# Tuning a minibinder against an HsdR N-terminal domain protein

The surface this binder covers combines a helix, neighboring strands rich in aromatic side chains, and a loop carrying aspartates. It belongs to a type I restriction enzyme HsdR N-terminal domain-containing protein from Spirosomataceae. The binder has 80 residues, and its first helix lies across the site.

Target sequence: MDQLNLPSFDYKVKQVNGKPFIFDIIRKKYVSLSPEEWVRQHFIHLLITYYKYPKSLFAVETGMRYNKMARRTDIMILGRDGLPFLLVECKAPTIRISDATFAQISRYHFTIQPKFLAVTNGLQHFCFQALKGQIAYLDDFPIYQPQSDQEVK

Starting binder: QKNFKVFGLSIKEKRYATLQLALGINAPEFLEKKKNGGDKDFLKSLAKNFKENQGIDFSVEELLKKFERFLEKHPKIFKQ

The predicted pose of the binder on its target:
Amino acid sequence: MDQLNLPSFDYKVKQVNGKPFIFDIIRKKYVSLSPEEWVRQHFIHLLITYYKYPKSLFAVETGMRYNKMARRTDIMILGRDGLPFLLVECKAPTIRISDATFAQISRYHFTIQPKFLAVTNGLQHFCFQALKGQIAYLDDFPIYQPQSDQEVK
Amino acid sequence: QKNFKVFGLSIKEKRYATLQLALGINAPEFLEKKKNGGDKDFLKSLAKNFKENQGIDFSVEELLKKFERFLEKHPKIFKQ
Repeated sequence: MDQLNLPSFDYKVKQVNGKPFIFDIIRKKYVSLSPEEWVRQHFIHLLITYYKYPKSLFAVETGMRYNKMARRTDIMILGRDGLPFLLVECKAPTIRISDATFAQISRYHFTIQPKFLAVTNGLQHFCFQALKGQIAYLDDFPIYQPQSDQEVK
Repeated sequence: QKNFKVFGLSIKEKRYATLQLALGINAPEFLEKKKNGGDKDFLKSLAKNFKENQGIDFSVEELLKKFERFLEKHPKIFKQ
């Protein structure tokens, strides 16, 4: 597997008919392991372990109409209000992040309206707050703040 | 705080990424303003916001050229 610019984690891999599968702790099942999925699984681990996002806030494919525009390799985190909070577009490490990449993720602003947009190929990482046409580049991902969620209620 | 650094972008990389995303997110309003001759005022406001919020200097002329090129390259993004 490619070496990434992301923290290592204790992943579980098995072979199914000679093809590698990796355990997805959000979906609670093994999924086909591709270079994009390798990046996605590392990024899920990063967000949970280092940015403190609870697993329960990660959206799964089933039951979420927001995901009809999102790809399987995307990561979607919801706020406690049920609205999209952070969307991460995951690319294989061999894919250079370019103008086409940013054009692609700008569509999520109009269709999904996440508070934070991010893209990664596992080597370079970009994160933005995109609100009402204003864009702020962030030097880091937002850290989960459970106290703020409770106070809003 | 984290004990590792995930981000390490240069000023050039930050400016490139910010500009590219801004082109996509702001293109519908740019097109609307262009119809009425308000595109330069819109680009002034956009450049001011980047300077105030991010400390990034974009010239209005640079933004105009970039929006025009973006719309030629990505016409289908904004057809709805």

The structures and effects on binding here are all a model's educated guesses, not measurements. Each mutant alters the binder and is built on, and compared with, the best design so far.

## Phenylalanine 7 to methionine, lysine 14 to proline

Q: Loop residue Phe7 rests on the target's His125, Phe126, Phe141 and their neighbors. Lys14, in the first helix, touches target Tyr137 and forms a salt bridge with Asp139. Would this mutant bind more weakly or more strongly?

A: Far more weakly, the model predicts. The binder shifts, Met7 finds no lasting contact, and Pro14 meets target Phe126 and Tyr137 without the salt bridge. Proline may also distort the helix.

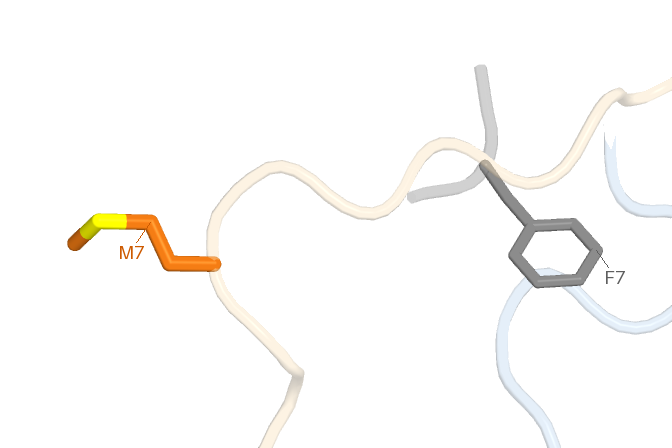
Phenylalanine 7 to methionine, old binder overlaid on the new pose, with the old side chain gray, the new orange, and no target residue (blue elsewhere) near enough to draw. Each close-up shows one of several predicted models, with close polar atoms joined by dashes; the description keeps to bonds found in a majority of the models.

## Threonine 18 to aspartate, phenylalanine 50 to methionine

Q: Thr18, in the first helix, grazes the target's Phe128 and Tyr137, while Phe50, in the second, leans on its Ile135. Do these mutations compromise recognition?

A: Yes, predicted recognition suffers badly, and no reliable pose emerges. A charge beside greasy strands may be costly, as may losing the ring.

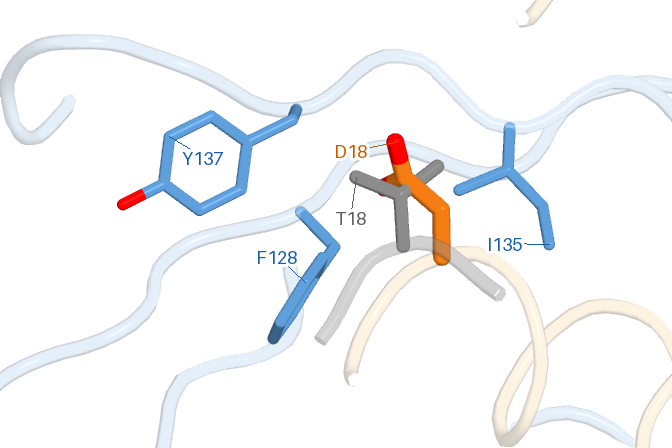
Threonine 18 to aspartate, with target Phe128, Ile135 and Tyr137.

## Lysine 14 to tyrosine, histidine 74 to methionine

Q: Lys14 pairs with target Asp139, and His74, in the final loop, touches target Ala103. How does this mutant rate?

A: Very harmful, by prediction, with no trustworthy placement of the binder. Tyrosine cannot make the salt bridge, though either mutation could be responsible.

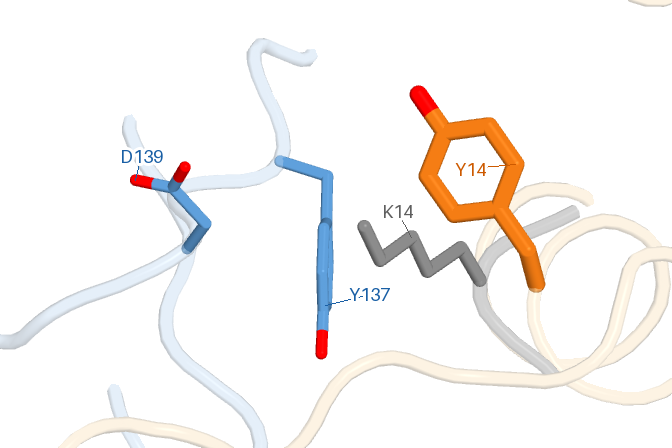
Lysine 14 to tyrosine, with target Tyr137 and Asp139.

## Isoleucine 77 to tyrosine

Q: Ile77, in the final loop, touches only Ala103 on the target's helix. Can tyrosine be regarded as beneficial?

A: Yes, predicted binding improves, and this becomes the best design so far. Tyr77 keeps that contact and adds target Gln104 and Arg107. A long ring with a polar tip plausibly suits these polar neighbors.

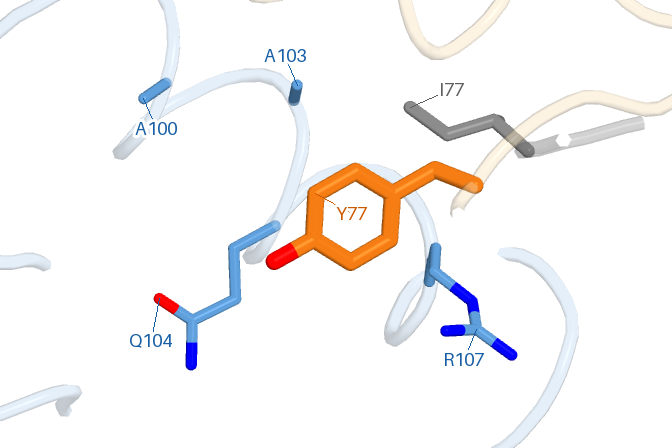
Isoleucine 77 to tyrosine, with target Ala100, Ala103, Gln104 and Arg107.

## Asparagine 26 to methionine

Q: Asn26, in the first helix, now only brushes target Gly133. Can I order this mutant without worrying about losing binding?

A: Binding is expected to hold steady. Met26 makes the same glancing contact, suggesting this edge position offers little to grip. Asn26 stays.

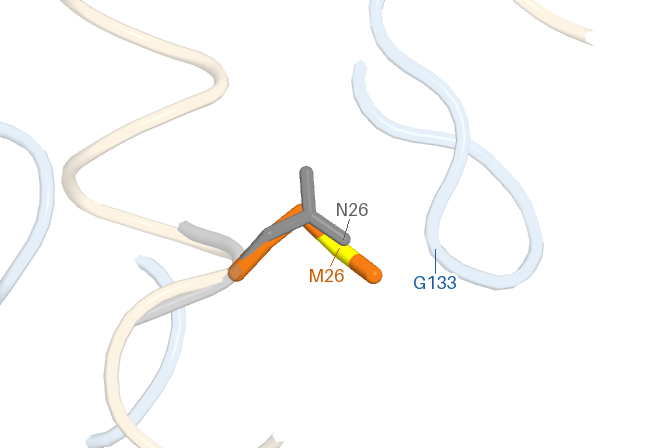
Asparagine 26 to methionine, with target Gly133.

## Leucine 21 to methionine

Q: Leu21, in the first helix, nestles among the target's Ile105, Ser106, Phe128 and Ile135. Would methionine bind more weakly or more strongly?

A: Probably neither, as the predictions are roughly equal. Met21 keeps those partners and reaches target Phe102. Another flexible, greasy side chain seems to fit just as well, and Leu21 stays.

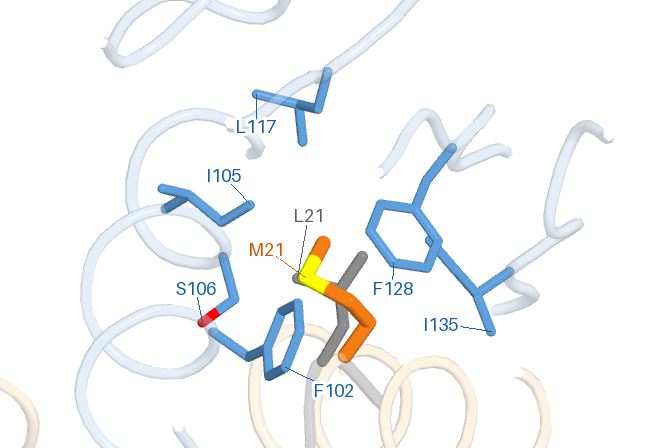
Leucine 21 to methionine, with target Phe102, Ile105, Phe128 and Ile135.

## Glutamate 13 to phenylalanine, leucine 21 to lysine

Q: In the first helix, Glu13 hydrogen-bonds to target Gln124, and Leu21 fills the hydrophobic pocket. Do these mutations compromise recognition?

A: Yes, severely: the prediction settles on no dependable pose. Burying lysine's charge is a likely cause, but phenylalanine also cannot make glutamate's hydrogen bond.

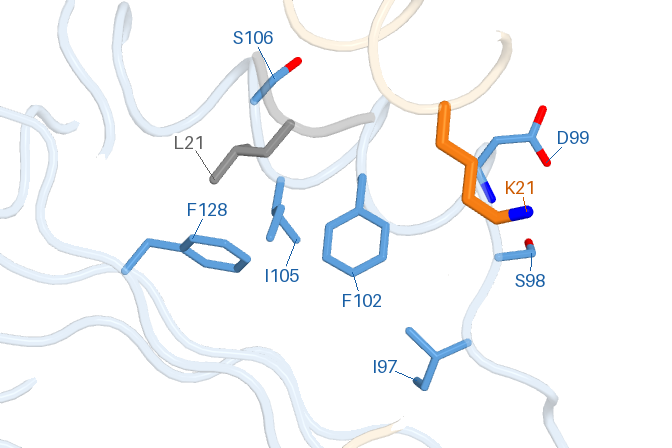
Leucine 21 to lysine, overlaid on the earlier pose, with target Phe102, Ile105, Ser106 and Phe128.

## Phenylalanine 4 to tryptophan

Q: Phe4, in the opening loop, lies against the target's Pro7, Leu46 and Tyr50. How does tryptophan rate?

A: Neutral, by prediction, so it is not kept. Trp4 makes no persistent contact, and the salt bridge from binder Lys2 to target Asp140 goes too. This tip of the binder seems to contribute little.

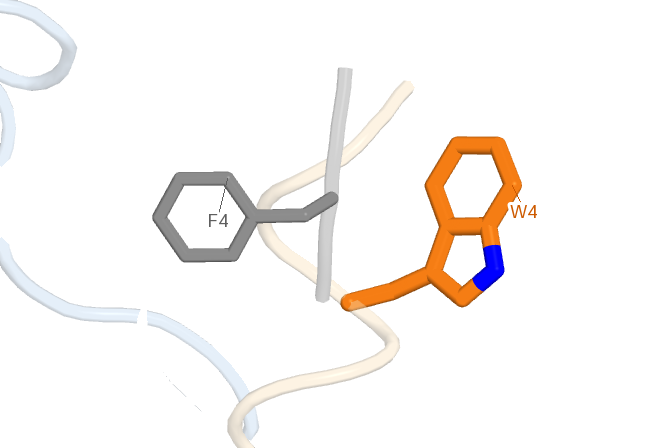
Phenylalanine 4 to tryptophan, old binder overlaid on the new pose, with no target residue near enough to draw.

## Leucine 21 to isoleucine, isoleucine 25 to valine

Q: Leu21 sits in the pocket, and Ile25, a turn along, touches the target's Ser106, His109 and Ile135. Can this pair be regarded as beneficial?

A: No, it is predicted to be detrimental. Val25 keeps its predecessor's partners, but Ile21 leaves target Ile105 and Ser106 while gaining Phe102. Branching near the backbone may fill the pocket less well, though neither mutation is tested alone.

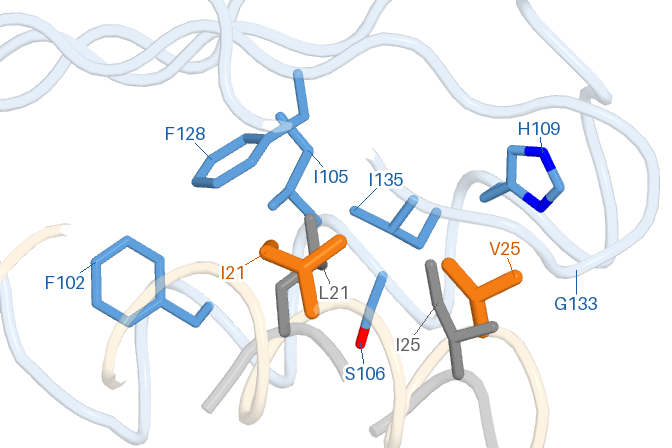
Leucine 21 to isoleucine and isoleucine 25 to valine, with target Phe102, Ile105, Ser106, His109 and Ile135.

## Lysine 14 to arginine, phenylalanine 70 to tryptophan

Q: Lys14 meets the target's Tyr137 and Asp139, and Phe70, in the third helix, covers its Ala103. Can I order this mutant without risking binding?

A: No, predicted binding drops. Both new residues keep their contacts, salt bridge included, while binder Tyr77 trades contact with target Gln104 for a hydrogen bond to Ser106. The contacts don't clearly explain the decline.

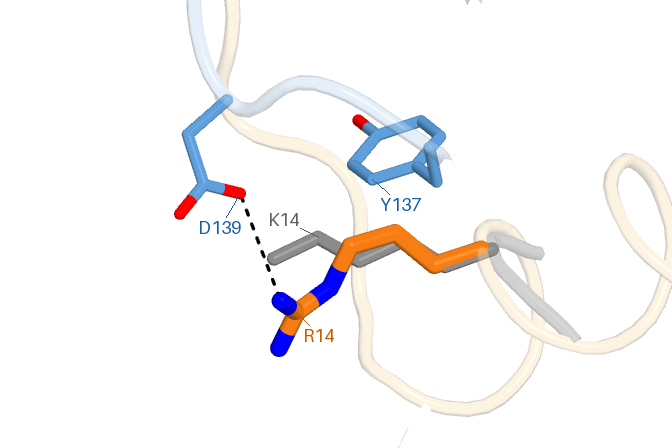
Lysine 14 to arginine, with target Tyr137 and Asp139.

## Alanine 17 to phenylalanine

Q: Ala17, in the first helix, faces the target's Phe102 and Phe126. Would phenylalanine bind more weakly or more strongly?

A: Far more weakly, according to the model. Phe17 touches the same rings, but the binder's Leu9 and Glu13 both lose target Gln124. The space probably fits a methyl group, and a ring forces the helix to readjust.

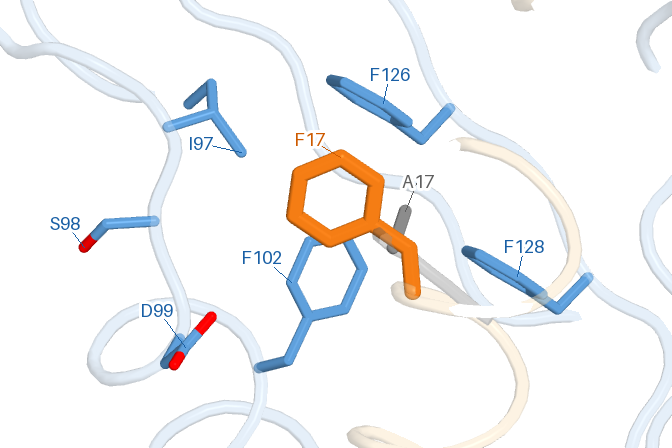
Alanine 17 to phenylalanine, with target Asp99, Phe102, Phe126 and Phe128.

## Glycine 24 to threonine, isoleucine 25 to phenylalanine

Q: Gly24, in the first helix, skims the target's Ser106 and Phe110, and Ile25 contacts its Ser106, His109 and Ile135. Do these mutations compromise recognition?

A: Yes, predicted recognition falls sharply, leaving no credible pose. Enlarging adjacent residues may crowd the spot where binder and target helices meet.

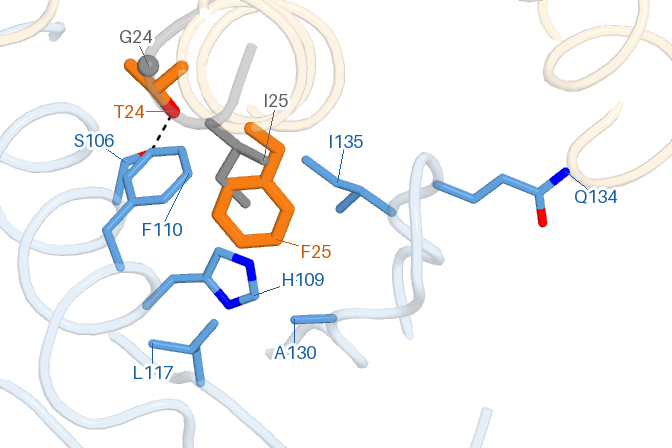
Glycine 24 to threonine and isoleucine 25 to phenylalanine, with target Ser106, His109, Phe110 and Ile135.

## Tyrosine 77 to phenylalanine

Q: Tyr77 lies along the target's Ala103, Gln104 and Arg107. How does removing its hydroxyl rate?

A: Harmful, the model suggests. Phe77 retains only Arg107, and binder His74 loses a hydrogen bond to target Asp99. The hydroxyl presumably helps seat the ring on this partly polar surface.

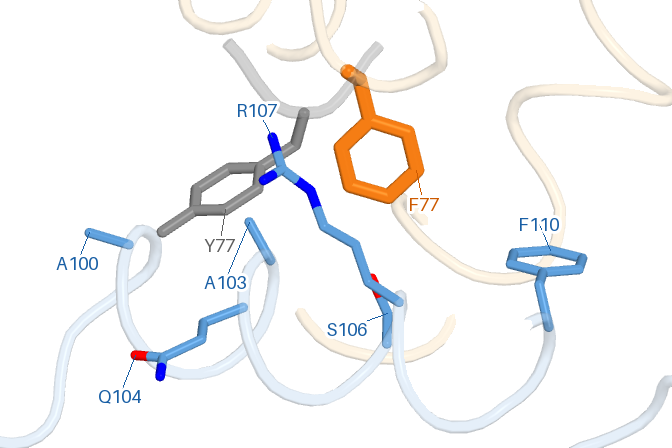
Tyrosine 77 to phenylalanine, with target Ala103, Gln104 and Arg107.

## Phenylalanine 7 to tyrosine, glutamine 20 to valine

Q: Phe7 touches the target's His125, Asp139, Asp140 and Phe141, while Gln20, in the first helix, meets its Asp99 and Phe102. Can this pair be regarded as beneficial?

A: No, the computed effect is detrimental. Val20 keeps its partners, but Tyr7 has no stable contact, and binder Tyr16 loses its hydrogen bond to the backbone of target Asp99. Like methionine, tyrosine may fit position 7 poorly, though neither is tested alone.

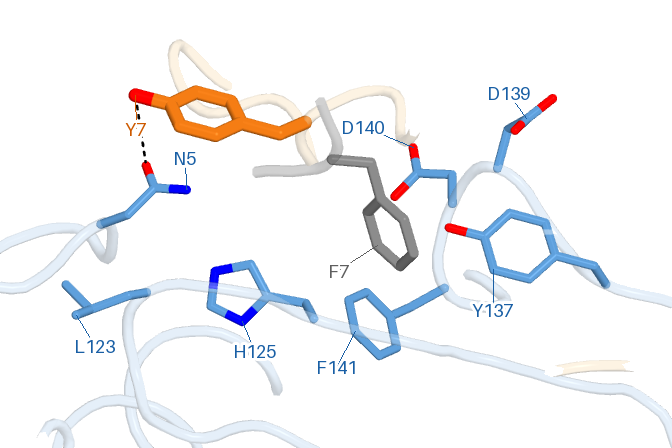
Phenylalanine 7 to tyrosine, with target His125, Asp139, Asp140 and Phe141.

## Valine 6 to methionine, asparagine 26 to serine

Q: Loop residue Val6 makes a backbone hydrogen bond to the target's Asn5 and touches its His125 and Phe141. Asn26 grazes target Gly133. Can I order this mutant without risking binding?

A: No, binding is expected to drop. Met6 keeps target His125 and gains Leu46, but loses Asn5 and Phe141, while Ser26 drifts out of contact. The longer side chain may unsettle the opening loop, though serine could contribute.

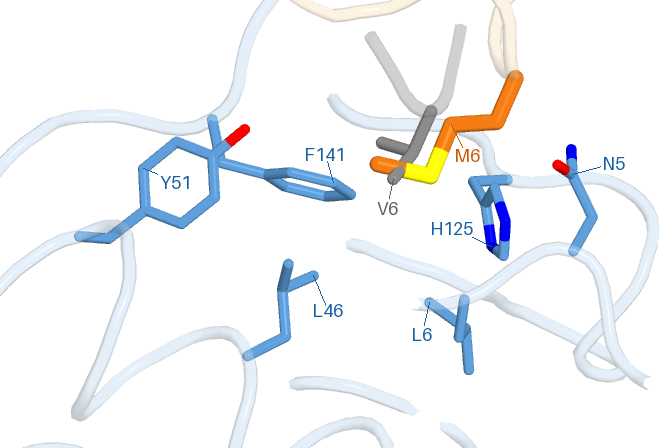
Valine 6 to methionine, with target Asn5, Leu46, His125 and Phe141.

## Phenylalanine 4 to serine, glycine 24 to alanine

Q: Phe4 rests on the target's Pro7, Leu46 and Tyr50, and Gly24 skims its Ser106 and Phe110. Would this mutant bind more weakly or more strongly?

A: More strongly, the model predicts, and both mutations are kept. Ser4 has no regular partner, Ala24 lightly touches target Phe102, Ala103, Ser106 and Phe110, and binder Leu21 gains target Phe102. Alanine may steady the helix without crowding it, but the credit cannot be divided.

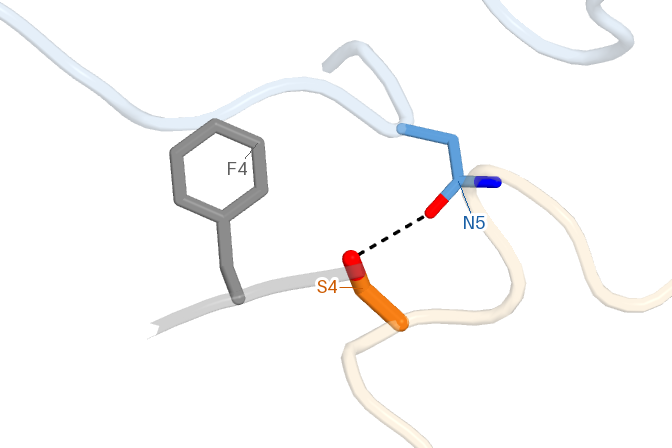
Phenylalanine 4 to serine, old binder overlaid on the new pose, with target Asn5.

## The resulting design

The best design overall carries phenylalanine 4 to serine, glycine 24 to alanine and isoleucine 77 to tyrosine. It is predicted to bind far better than the start, with a confidently modelled interface.

Final binder: QKNSKVFGLSIKEKRYATLQLALAINAPEFLEKKKNGGDKDFLKSLAKNFKENQGIDFSVEELLKKFERFLEKHPKYFKQ

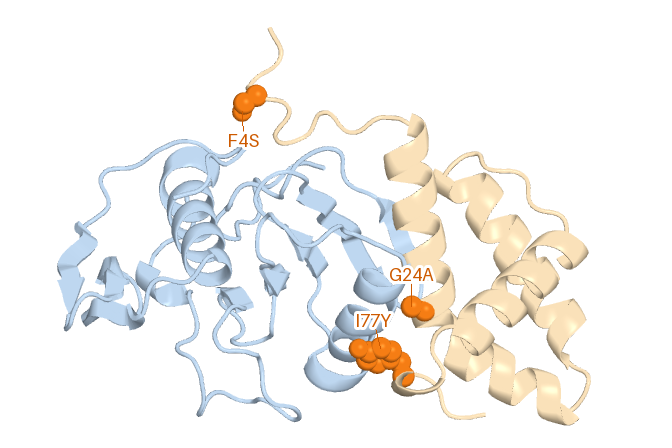
The whole final complex, target pale blue and binder pale orange, with side chains that differ from the start as orange spheres.

## What this target wants

The predictions favor a first helix that fits closely against the target's Phe102, Ile105, Phe126, Phe128 and Ile135. That means a small residue at binder position 17, leucine or methionine at 21 and, less certainly, alanine at 24 and isoleucine at 25. At the far end, they favor tyrosine over isoleucine or phenylalanine at 77, against target Ala103, Gln104 and Arg107.

Paired mutations give weaker support for keeping the binder's Val6 and Phe7 beside target His125, Glu13 bonded to target Gln124, and Lys14 paired with target Asp139. Binder positions 4 and 26 look more forgiving.

The clearest thing to avoid is bulk at position 17. Charges at 18 or 21, proline at 14, and enlarging 24 and 25 together also appear in mutants with much poorer predicted binding.